Q: A loop glutamate in this site is met by both antibody chains at once. It belongs to the target, a DUF2218 domain-containing protein from Donghicola: MKTFTIFRTDNASRYLQQLCKHFQHKTEVVFTATEGRCVFDVATAQMIAGDDLLKVTIEAEDAAGLERGQNVIWKHLERFAFRESLPAPDWQIV

The starting Fv, numbered sequentially along each chain, is: VH: QVQLQQSGAELVRPGTSVKVSCKASGYTFTSYLMEWIKQRPGQGLEWIGVIIIDYNSVNYNEKFRVKATLTADKSSSTAYMQLSSLTSDDSAVYFCARFPFDYWGQGTLVTVSA VL: DIVMTQAAPSVPVTPGESVSISCRSSKSLDDEFFPIRLFWFLQRPGQSPQVLIYRVSERASGVPDRFSGSGSGTAFTLRISRVEAEDVGVYYCMQQFTVLRTFGSGTRLEIK

Structure prediction before any mutation:
């Protein structure tokens, strides 16, 4: 099962890298300035950073895993992006 | 119907290499990590490493970083572990498992005869 | 590296009784954002290991509710109520606090 959301921000690459650097000590992560993948035990997060957007895709076996993966990403991004007051994500089914 | 089917038992000489395979079926191979675990006869489990298949990126237990090489072939949905410079300490059963360890292969016995 | 210690190499139990298996880590597994990633496995004789418990206390699919896990920090317990003959085997804890996985030495459950 897959869902995605798009965050509108000029800081997409910075947030992608902050998320990946934070998670790389805890789980399997590969990333560049524009692409990233984090493998959690219940879900996988894939990220693509453009100039003004950060696309996040969560894949999991079931709805519970999707929700956990979505929450892990959002809670960390919300903290990193506190100066921007990003809106809460609206996750779309892929 | 997730299945991890490992290659058969190996009887090999010291100083040679061996390559164990783990063929995945019933799921999207590149969406999961593949783990490798060693178990010597009558002993516990020892983590060797994990491969992130679609990036061909590996995290090794430092103890095995020189001994083992983890690879994958996406086209055949098969993960591989090569063990080099074999000694009697490498005689063990080797398991593959997909993260988060919900499915395991049946194990491959490697015997290094002196 | 985080060392996982299972102090009891074996535990005898009478069928129908309850048993607890202990696991200790060399450092706290508590994390601010992640659930504690502490796993329990059972390896029955001649079989591959199977996961019983995720994240300290979450039973894997198909695992009976007589298996329960608890703990935090450095101390973790697997409890098996009403032990059955099929529970014979070796129980391992494993941590994934970082990307490095380490297993405990194992505790063999023996029916006597």
């Amino acid at each position: 099962m897959k869902t995605f959301t798009i965050f509108r921000t000029d800081n997409a690459s910075r947030y992608l890298q902050q998320l990946c650097k934070h998670f790389q000590h805890k789980t399997e992560v590969v990333f560049t300035a524009t692409e990233g993948r984090c493998v959690f035990d219940v879900a996988t997060a894939q990220m693509i950073a453009g100039d003004d957007l950060l696309k996040v895709t969560i894949e999991a076996e079931d709805a519970a895993g999707l929700e956990r993966g979505q929450n892990v990403i959002w809670k960390h991004l919300e903290r990193f992006a506190f100066r921007e007051s990003l809106p809460a994500p609206d996750w779309q089914i892929v | 119907q997730v299945q991890l089917q490992q290659s058969g038992a190996e009887l090999v000489r010291p100083g040679t290499s061996v390559k164990v395979s783990c063929k995945a079926s019933g799921y999207t191979f590149t969406s999961y990590l593949m783990e490798w675990i060693k178990q010597r006869p009558g002993q516990g489990l020892e983590w060797i490493g994990v491969i992130i298949i679609d990036y061909n990126s590996v995290n090794y237990n430092e103890k095995f970083r020189v001994k083992a090489t983890l690879t994958a072939d996406k086209s055949s949905s098969t993960a591989y572990m090569q063990l080099s410079s074999l000694t009697s300490d490498d005689s063990a059963v080797y398991f593959c498992a997909r993260f988060p360890f919900d499915y395991w292969g049946q194990g491959t016995l490697v015997t290094v005869s002196a | 590296d985080i060392v996982m210690t299972q102090a009891a190499p074996s535990v005898p139990v009478t069928p129908g009784e309850s048993v607890s298996i202990s696991c200790r880590s060399s450092k706290s597994l508590d994390d601010e954002f992640f659930p504690i990633r502490l796993f329990w496995f059972l390896q029955r004789p001649g079989q591959s290991p199977q996961v019983l418990i995720y994240r300290v206390s979450e039973r894997a699919s198909g695992v009976p509710d007589r298996f329960s896990g608890s703990g935090s920090g450095t101390a973790f317990t697997l409890r098996i109520s009403r032990v059955e003959a099929e529970d014979v085997g070796v129980y391992y804890c494993m941590q994934q606090f970082t990307v490095l996985r380490t297993f405990g030495s194992g505790t063999r459950l023996e029916i006597k």

What surrounds that glutamate?

A: Target Glu28 lies against VH Leu33, Val50 and Ile52, hydrogen-bonds to VH Asn59 and forms a salt bridge with VL Arg101. All structures and outcomes here are computed predictions, not measurements. Each candidate is compared with the parent, the best design so far.

Q: Is VL p.Arg101Met, in CDR-L3, predicted to outbind the parent?

A: No, it underperforms badly. Methionine is long but uncharged, so it cannot keep the salt bridge to target Glu28. No reliable pose emerges, suggesting that this charge pair anchors the complex.

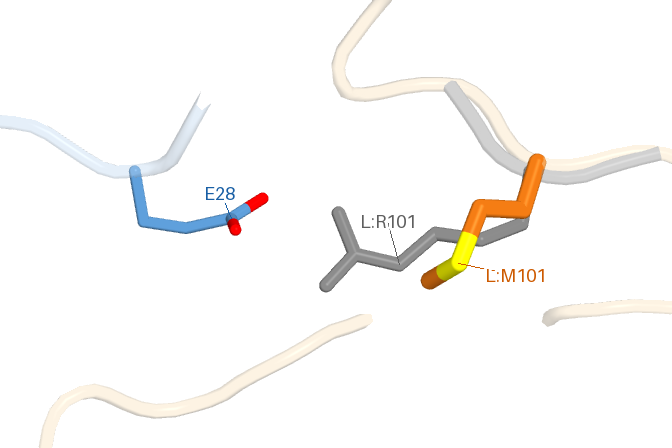
VL p.Arg101Met is overlaid on the parent's pose near target Glu28, with the old side chain gray, the new one orange and target residues blue. The close-ups each come from a single predicted structure, whose polar contacts are dashed; some don't hold up in repeat predictions, and the text doesn't count them.

Q: Does VH p.Thr30Ile + VL p.Arg37Trp bring stronger predicted binding?

A: No, binding weakens, and the pose is uncertain. VH Thr30 only grazes target Arg37, whereas VL Arg37 rests against target Lys26 and hydrogen-bonds to its backbone. A rigid indole may be unable to reproduce that bond, though either change could be responsible.

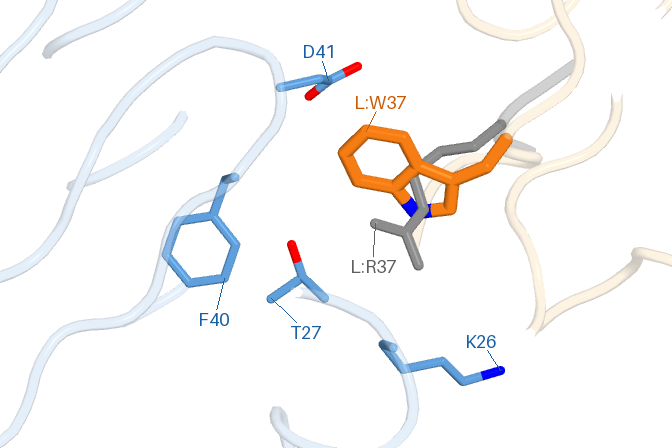
VL p.Arg37Trp is overlaid on the parent's pose beside target Lys26, Thr27, Phe40 and Asp41.

Q: In CDR-H2, is VH p.Val50Thr + p.Ile52Val a predicted improvement or a liability?

A: Neither; it's neutral. Both branched replacements still lie against target Glu28, and Val52 also reaches target Val30. VL Val99 gains contact with Glu28, but VH Asn59 loses its hydrogen bond there, VH Arg98 its salt bridge to target Glu61, and VH Phe99 its contact with target Phe40.

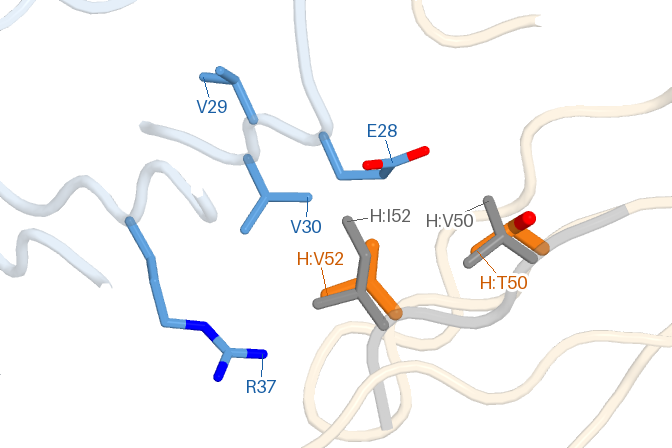
VH p.Val50Thr and p.Ile52Val appear with target Glu28, Val29, Val30 and Arg37.

Q: Is VH p.Thr30Asn + VL p.Val99Ser likely to harm binding?

A: Yes, it is predicted to be very harmful, leaving no dependable pose. In the parent, VL Val99 leans on target Thr27, and the smaller, polar serine offers less surface. That is a plausible cause, but the change at the peripheral VH Thr30 cannot be excluded.

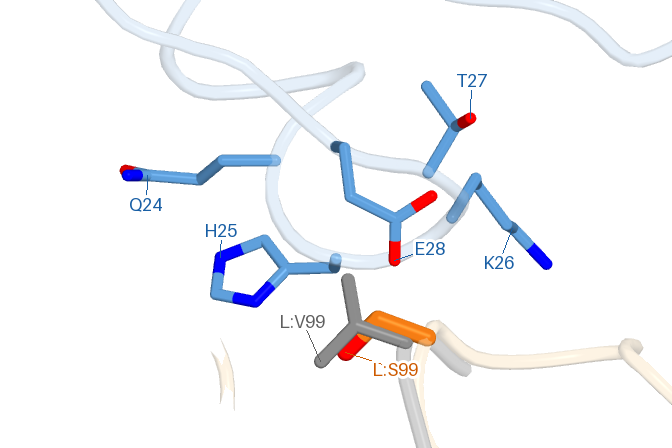
VL p.Val99Ser is shown against the target stretch from Gln24 to Glu28.

Q: Does VL p.Phe34Leu + p.Pro35Glu, in CDR-L1, outperform the parent in the predictions?

A: Yes, and it becomes the parent. Leucine keeps phenylalanine's contacts with target Phe23, Lys26, Phe40 and Val72, so this patch seems not to require a ring. Pro35 has no consistent partner, while Glu35 lies along target Arg68 and forms a salt bridge with it. That bridge is a likely contributor, although the changes come together.

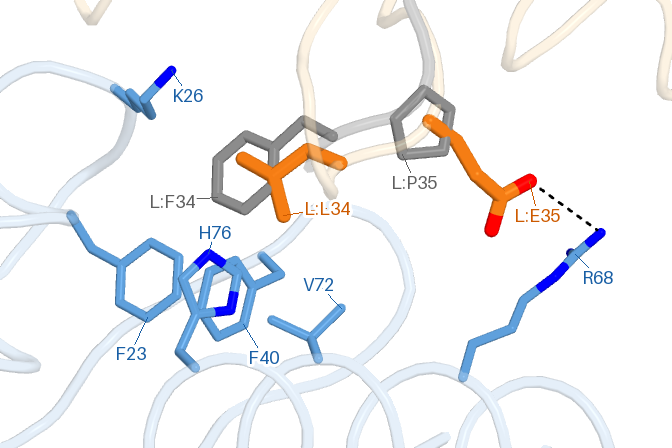
VL p.Phe34Leu and p.Pro35Glu appear among target Phe23, Lys26, Phe40, Arg68 and Val72.

Q: Should VL p.Thr98Tyr + p.Arg101His bring stronger binding?

A: No, predicted binding weakens sharply, with no trustworthy pose. Thr98 merely brushes target His25 and Lys26, and tyrosine adds considerable bulk. Histidine is shorter than arginine and mostly uncharged, so losing the bridge to target Glu28 could suffice, as the methionine result suggests.

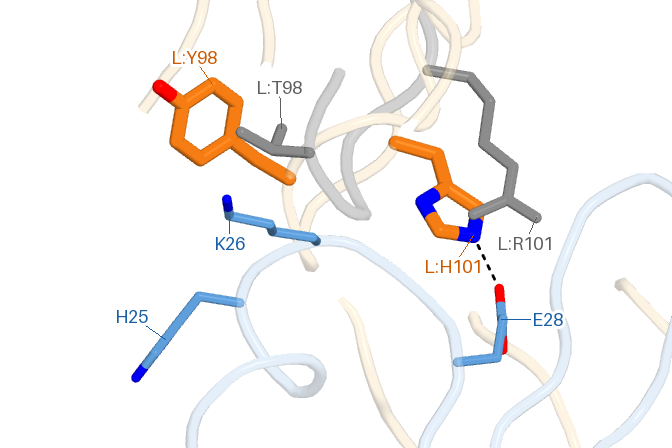
VL p.Thr98Tyr and p.Arg101His are drawn with target His25, Lys26 and Glu28.

Q: Is VL p.Phe97His, in CDR-L3, expected to help or be a liability?

A: It improves predicted binding and is carried forward. Either ring makes only glancing contact with target Lys26, so direct contacts do not explain the gain. Nearby VL Val99 now meets target His25, perhaps because the loop settles differently.

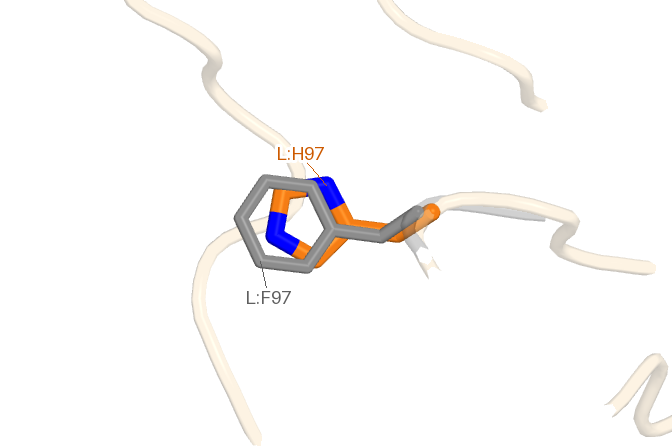
VL p.Phe97His is shown with no target residue near enough to draw.

Q: Is VH p.Phe99Leu + VL p.Val99Gly likely to be harmful?

A: Yes, severely so in the prediction, and no convincing pose forms. VH Phe99, in CDR-H3, covers target Val39, Phe40 and Asp41, while VL Val99 meets target His25 and Thr27. Leucine lacks the flat ring and glycine has no side chain, so both patches may suffer.

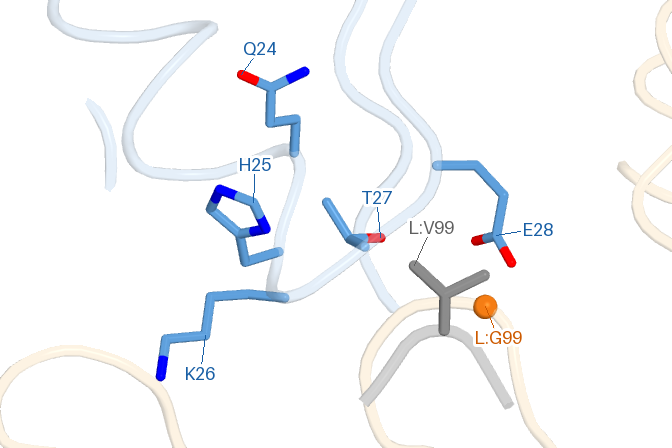
VL p.Val99Gly sits beside target residues Gln24 through Glu28.

Q: Would VH p.Tyr55Phe + p.Phe99Asn outperform the parent?

A: No, its predicted binding falls far short, and its placement is unresolved. Tyr55 lies against target Val30 and Arg37, and phenylalanine removes only its hydroxyl. Replacing the ring over target Val39 and Phe40 with a small polar amide seems the greater disruption, but neither change is isolated.

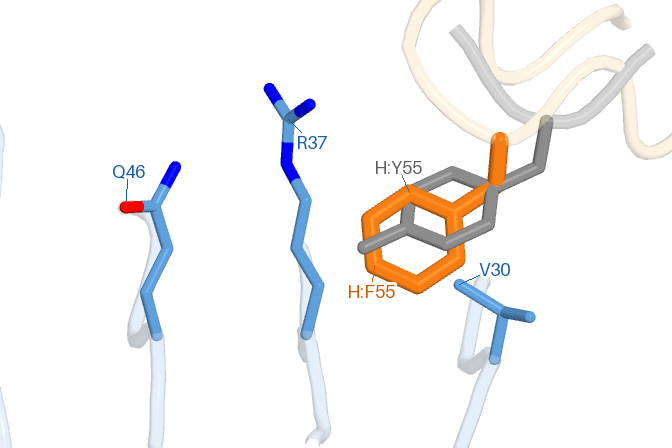
VH p.Tyr55Phe is drawn near target Val30, Arg37 and Gln46.

Q: Does VL p.Arg55Gln, in CDR-L2, strengthen modelled binding?

A: No, binding weakens. Arg55 forms a salt bridge with target Asp41 and touches Val42, although it sits near the like-charged target Arg68. Glutamine hydrogen-bonds to both Asp41 and Arg68, but the bridge and the Val42 contact disappear, as does VL Glu35's bridge to Arg68. Those charge pairs apparently outweigh relief from repulsion.

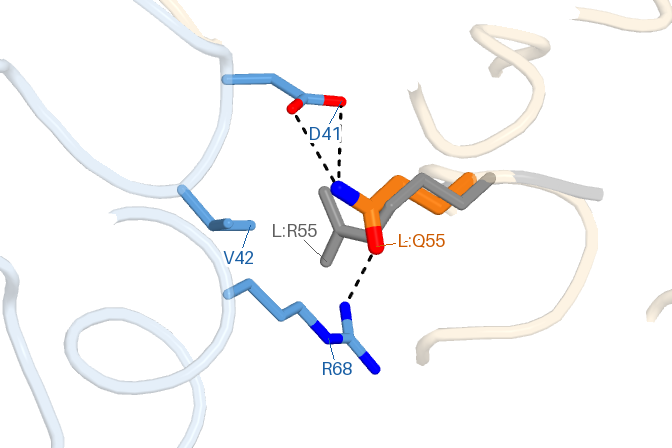
VL p.Arg55Gln appears with target Asp41, Val42 and Arg68.

Q: Is VH p.Asp102Asn + VL p.Gln96His a computed gain or a liability?

A: It improves binding, giving a new parent. VL Gln96 only skims target Lys26, Thr27 and Glu28, whereas histidine sets its ring against Thr27. VH position 102, in CDR-H3, has no lasting target contact in either form. Closer packing may help, but removing the negative charge could also matter indirectly.

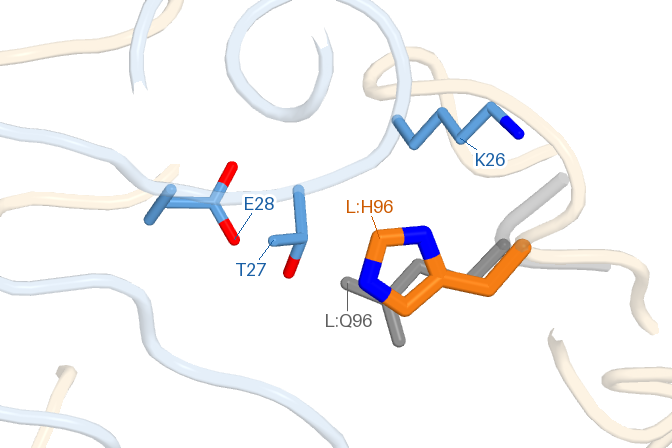
VL p.Gln96His is shown beside target Lys26, Thr27 and Glu28.

Q: Is VH p.Tyr32Phe + VL p.Arg101Glu likely to hurt binding?

A: Yes, a large loss is predicted, with no credible pose. VH Tyr32 hydrogen-bonds to target Glu61 in the starting design but hardly reaches it in this parent. The likelier cause is VL Glu101, which would face target Glu28 with a like charge in place of a salt bridge.

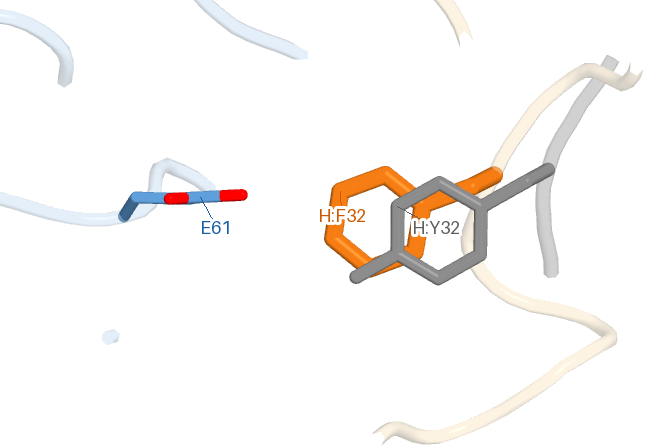
VH p.Tyr32Phe is drawn with target Glu61.

Q: Is VH p.Ser57Ile + VL p.Val99Thr predicted to outperform the parent?

A: No, they perform alike. VH Ile57 turns a faint touch on target Val30 into packing, while VH Ser31 loses its backbone hydrogen bond to target Arg37. VL Thr99 keeps what valine has in this parent: a backbone-to-backbone hydrogen bond with target His25 and contact with His25, Lys26 and Thr27.

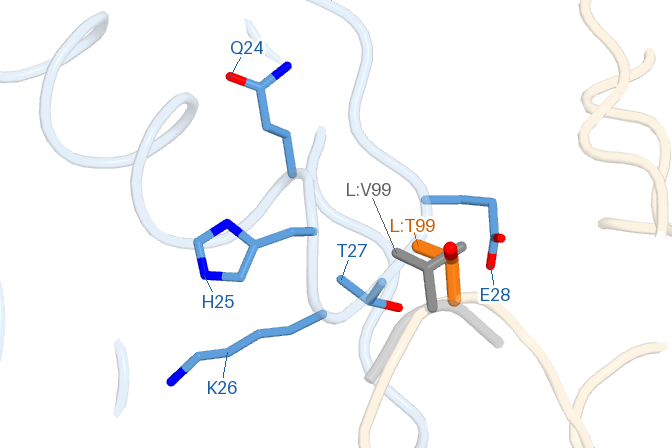
VL p.Val99Thr lies along target Gln24 to Glu28.

Q: Does VL p.Val99Thr alone bring stronger predicted binding?

A: No, it about matches the parent, with the same contacts. Threonine shares valine's branched shape, whereas serine and glycine, both found in much poorer candidates, do not. Shape may therefore matter more here than strict hydrophobicity.

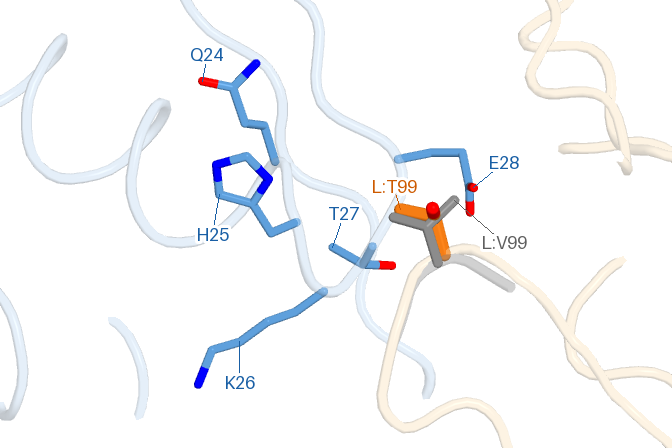
VL p.Val99Thr appears with target His25, Lys26, Thr27 and their neighbors.

Q: Should VL p.Phe39Asp improve binding, or is it a liability?

A: It's a major predicted liability. Phe39 scarcely meets target Asp41, and aspartate puts a like charge beside it. VL Arg37 gains a bridge to Asp41, but VH Asn59 and VL Val99 lose their hydrogen bonds to the target. Repulsion may be responsible, along with the loss of a ring that could support the binder's loops.

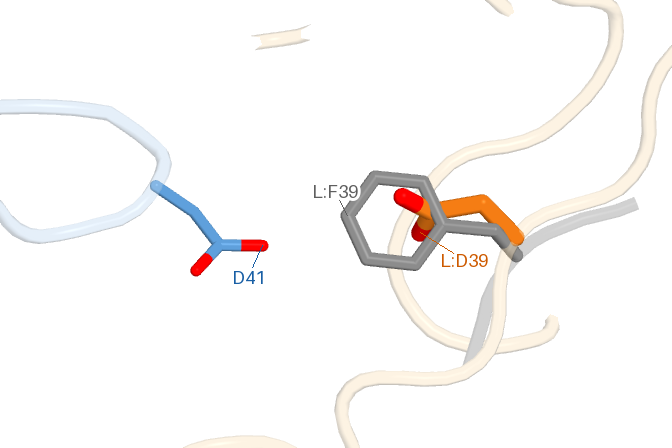
VL p.Phe39Asp is shown near target Asp41.

Q: Is VH p.Ile53Thr + VL p.Val99Thr likely to be harmful?

A: No, it is predicted to be neutral. VH position 53, in CDR-H2, makes no regular target contact with either side chain, and VL Thr99 again preserves valine's contacts. VH Asn59 adds packing against target Glu28 without evident benefit.

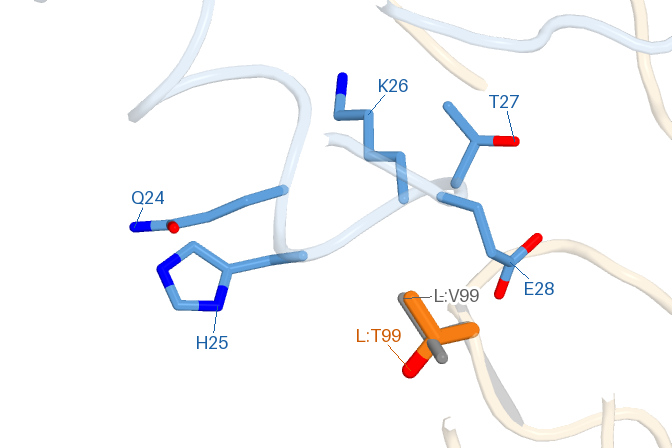
VL p.Val99Thr is drawn against the target segment spanning Gln24 to Glu28.

Q: Is VL p.Thr98Ser expected to outperform the parent?

A: No, they perform alike, so the parent stays. Both residues only brush target His25 and Lys26, so the lost methyl group seems to contribute little.

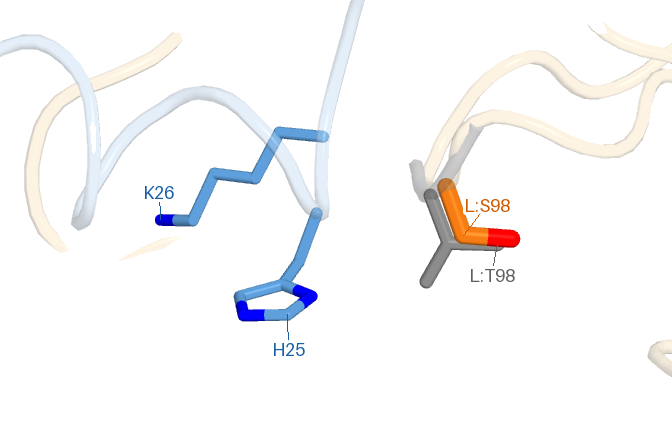
VL p.Thr98Ser appears beside target His25 and Lys26.

Q: Which design is best overall?

A: The one carrying VH p.Asp102Asn with VL p.Phe34Leu + p.Pro35Glu + p.Gln96His + p.Phe97His. Its predicted binding is far better than the starting design's, though the modelled interface is only moderately confident.

Its sequence is: VH: QVQLQQSGAELVRPGTSVKVSCKASGYTFTSYLMEWIKQRPGQGLEWIGVIIIDYNSVNYNEKFRVKATLTADKSSSTAYMQLSSLTSDDSAVYFCARFPFNYWGQGTLVTVSA VL: DIVMTQAAPSVPVTPGESVSISCRSSKSLDDEFLEIRLFWFLQRPGQSPQVLIYRVSERASGVPDRFSGSGSGTAFTLRISRVEAEDVGVYYCMQHHTVLRTFGSGTRLEIK

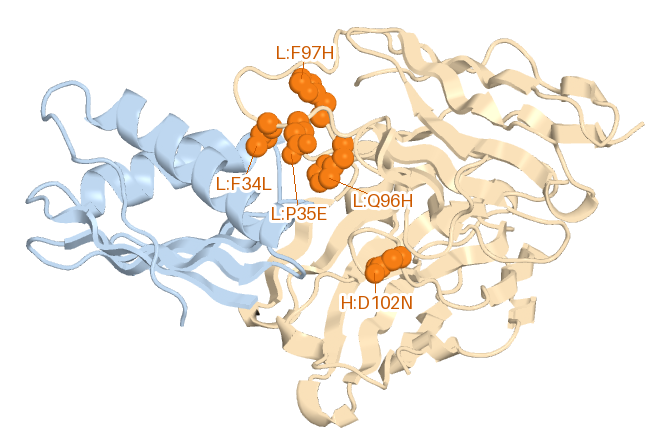
The whole final complex shows the target in pale blue, the binder in pale orange and the side chains that differ from the start as orange spheres.

Q: What does this target want from a binder?

A: The predictions favor complementary charges, most clearly VL Arg101 against target Glu28 and VL Arg55 against target Asp41. The best model also pairs VL Glu35 and Glu58 with target Arg68, VL Asp31 with target Lys26, VL Glu32 with target Arg79, and VH Asp54 with target Arg37.

For packing, they favor VL Leu34 against target Phe40 and Val72, and valine or threonine at VL 99 along target His25 to Thr27. VL His97 helps, and VL His96 belongs to a favorable pair. VH Phe99 over target Val39 and Phe40, and VL Arg37 at the backbone of target Lys26, look worth keeping, though both are changed only in combinations.

They disfavor removing either arginine bridge, placing an acid near target Glu28 or Asp41, and probably shrinking position 99 in either chain.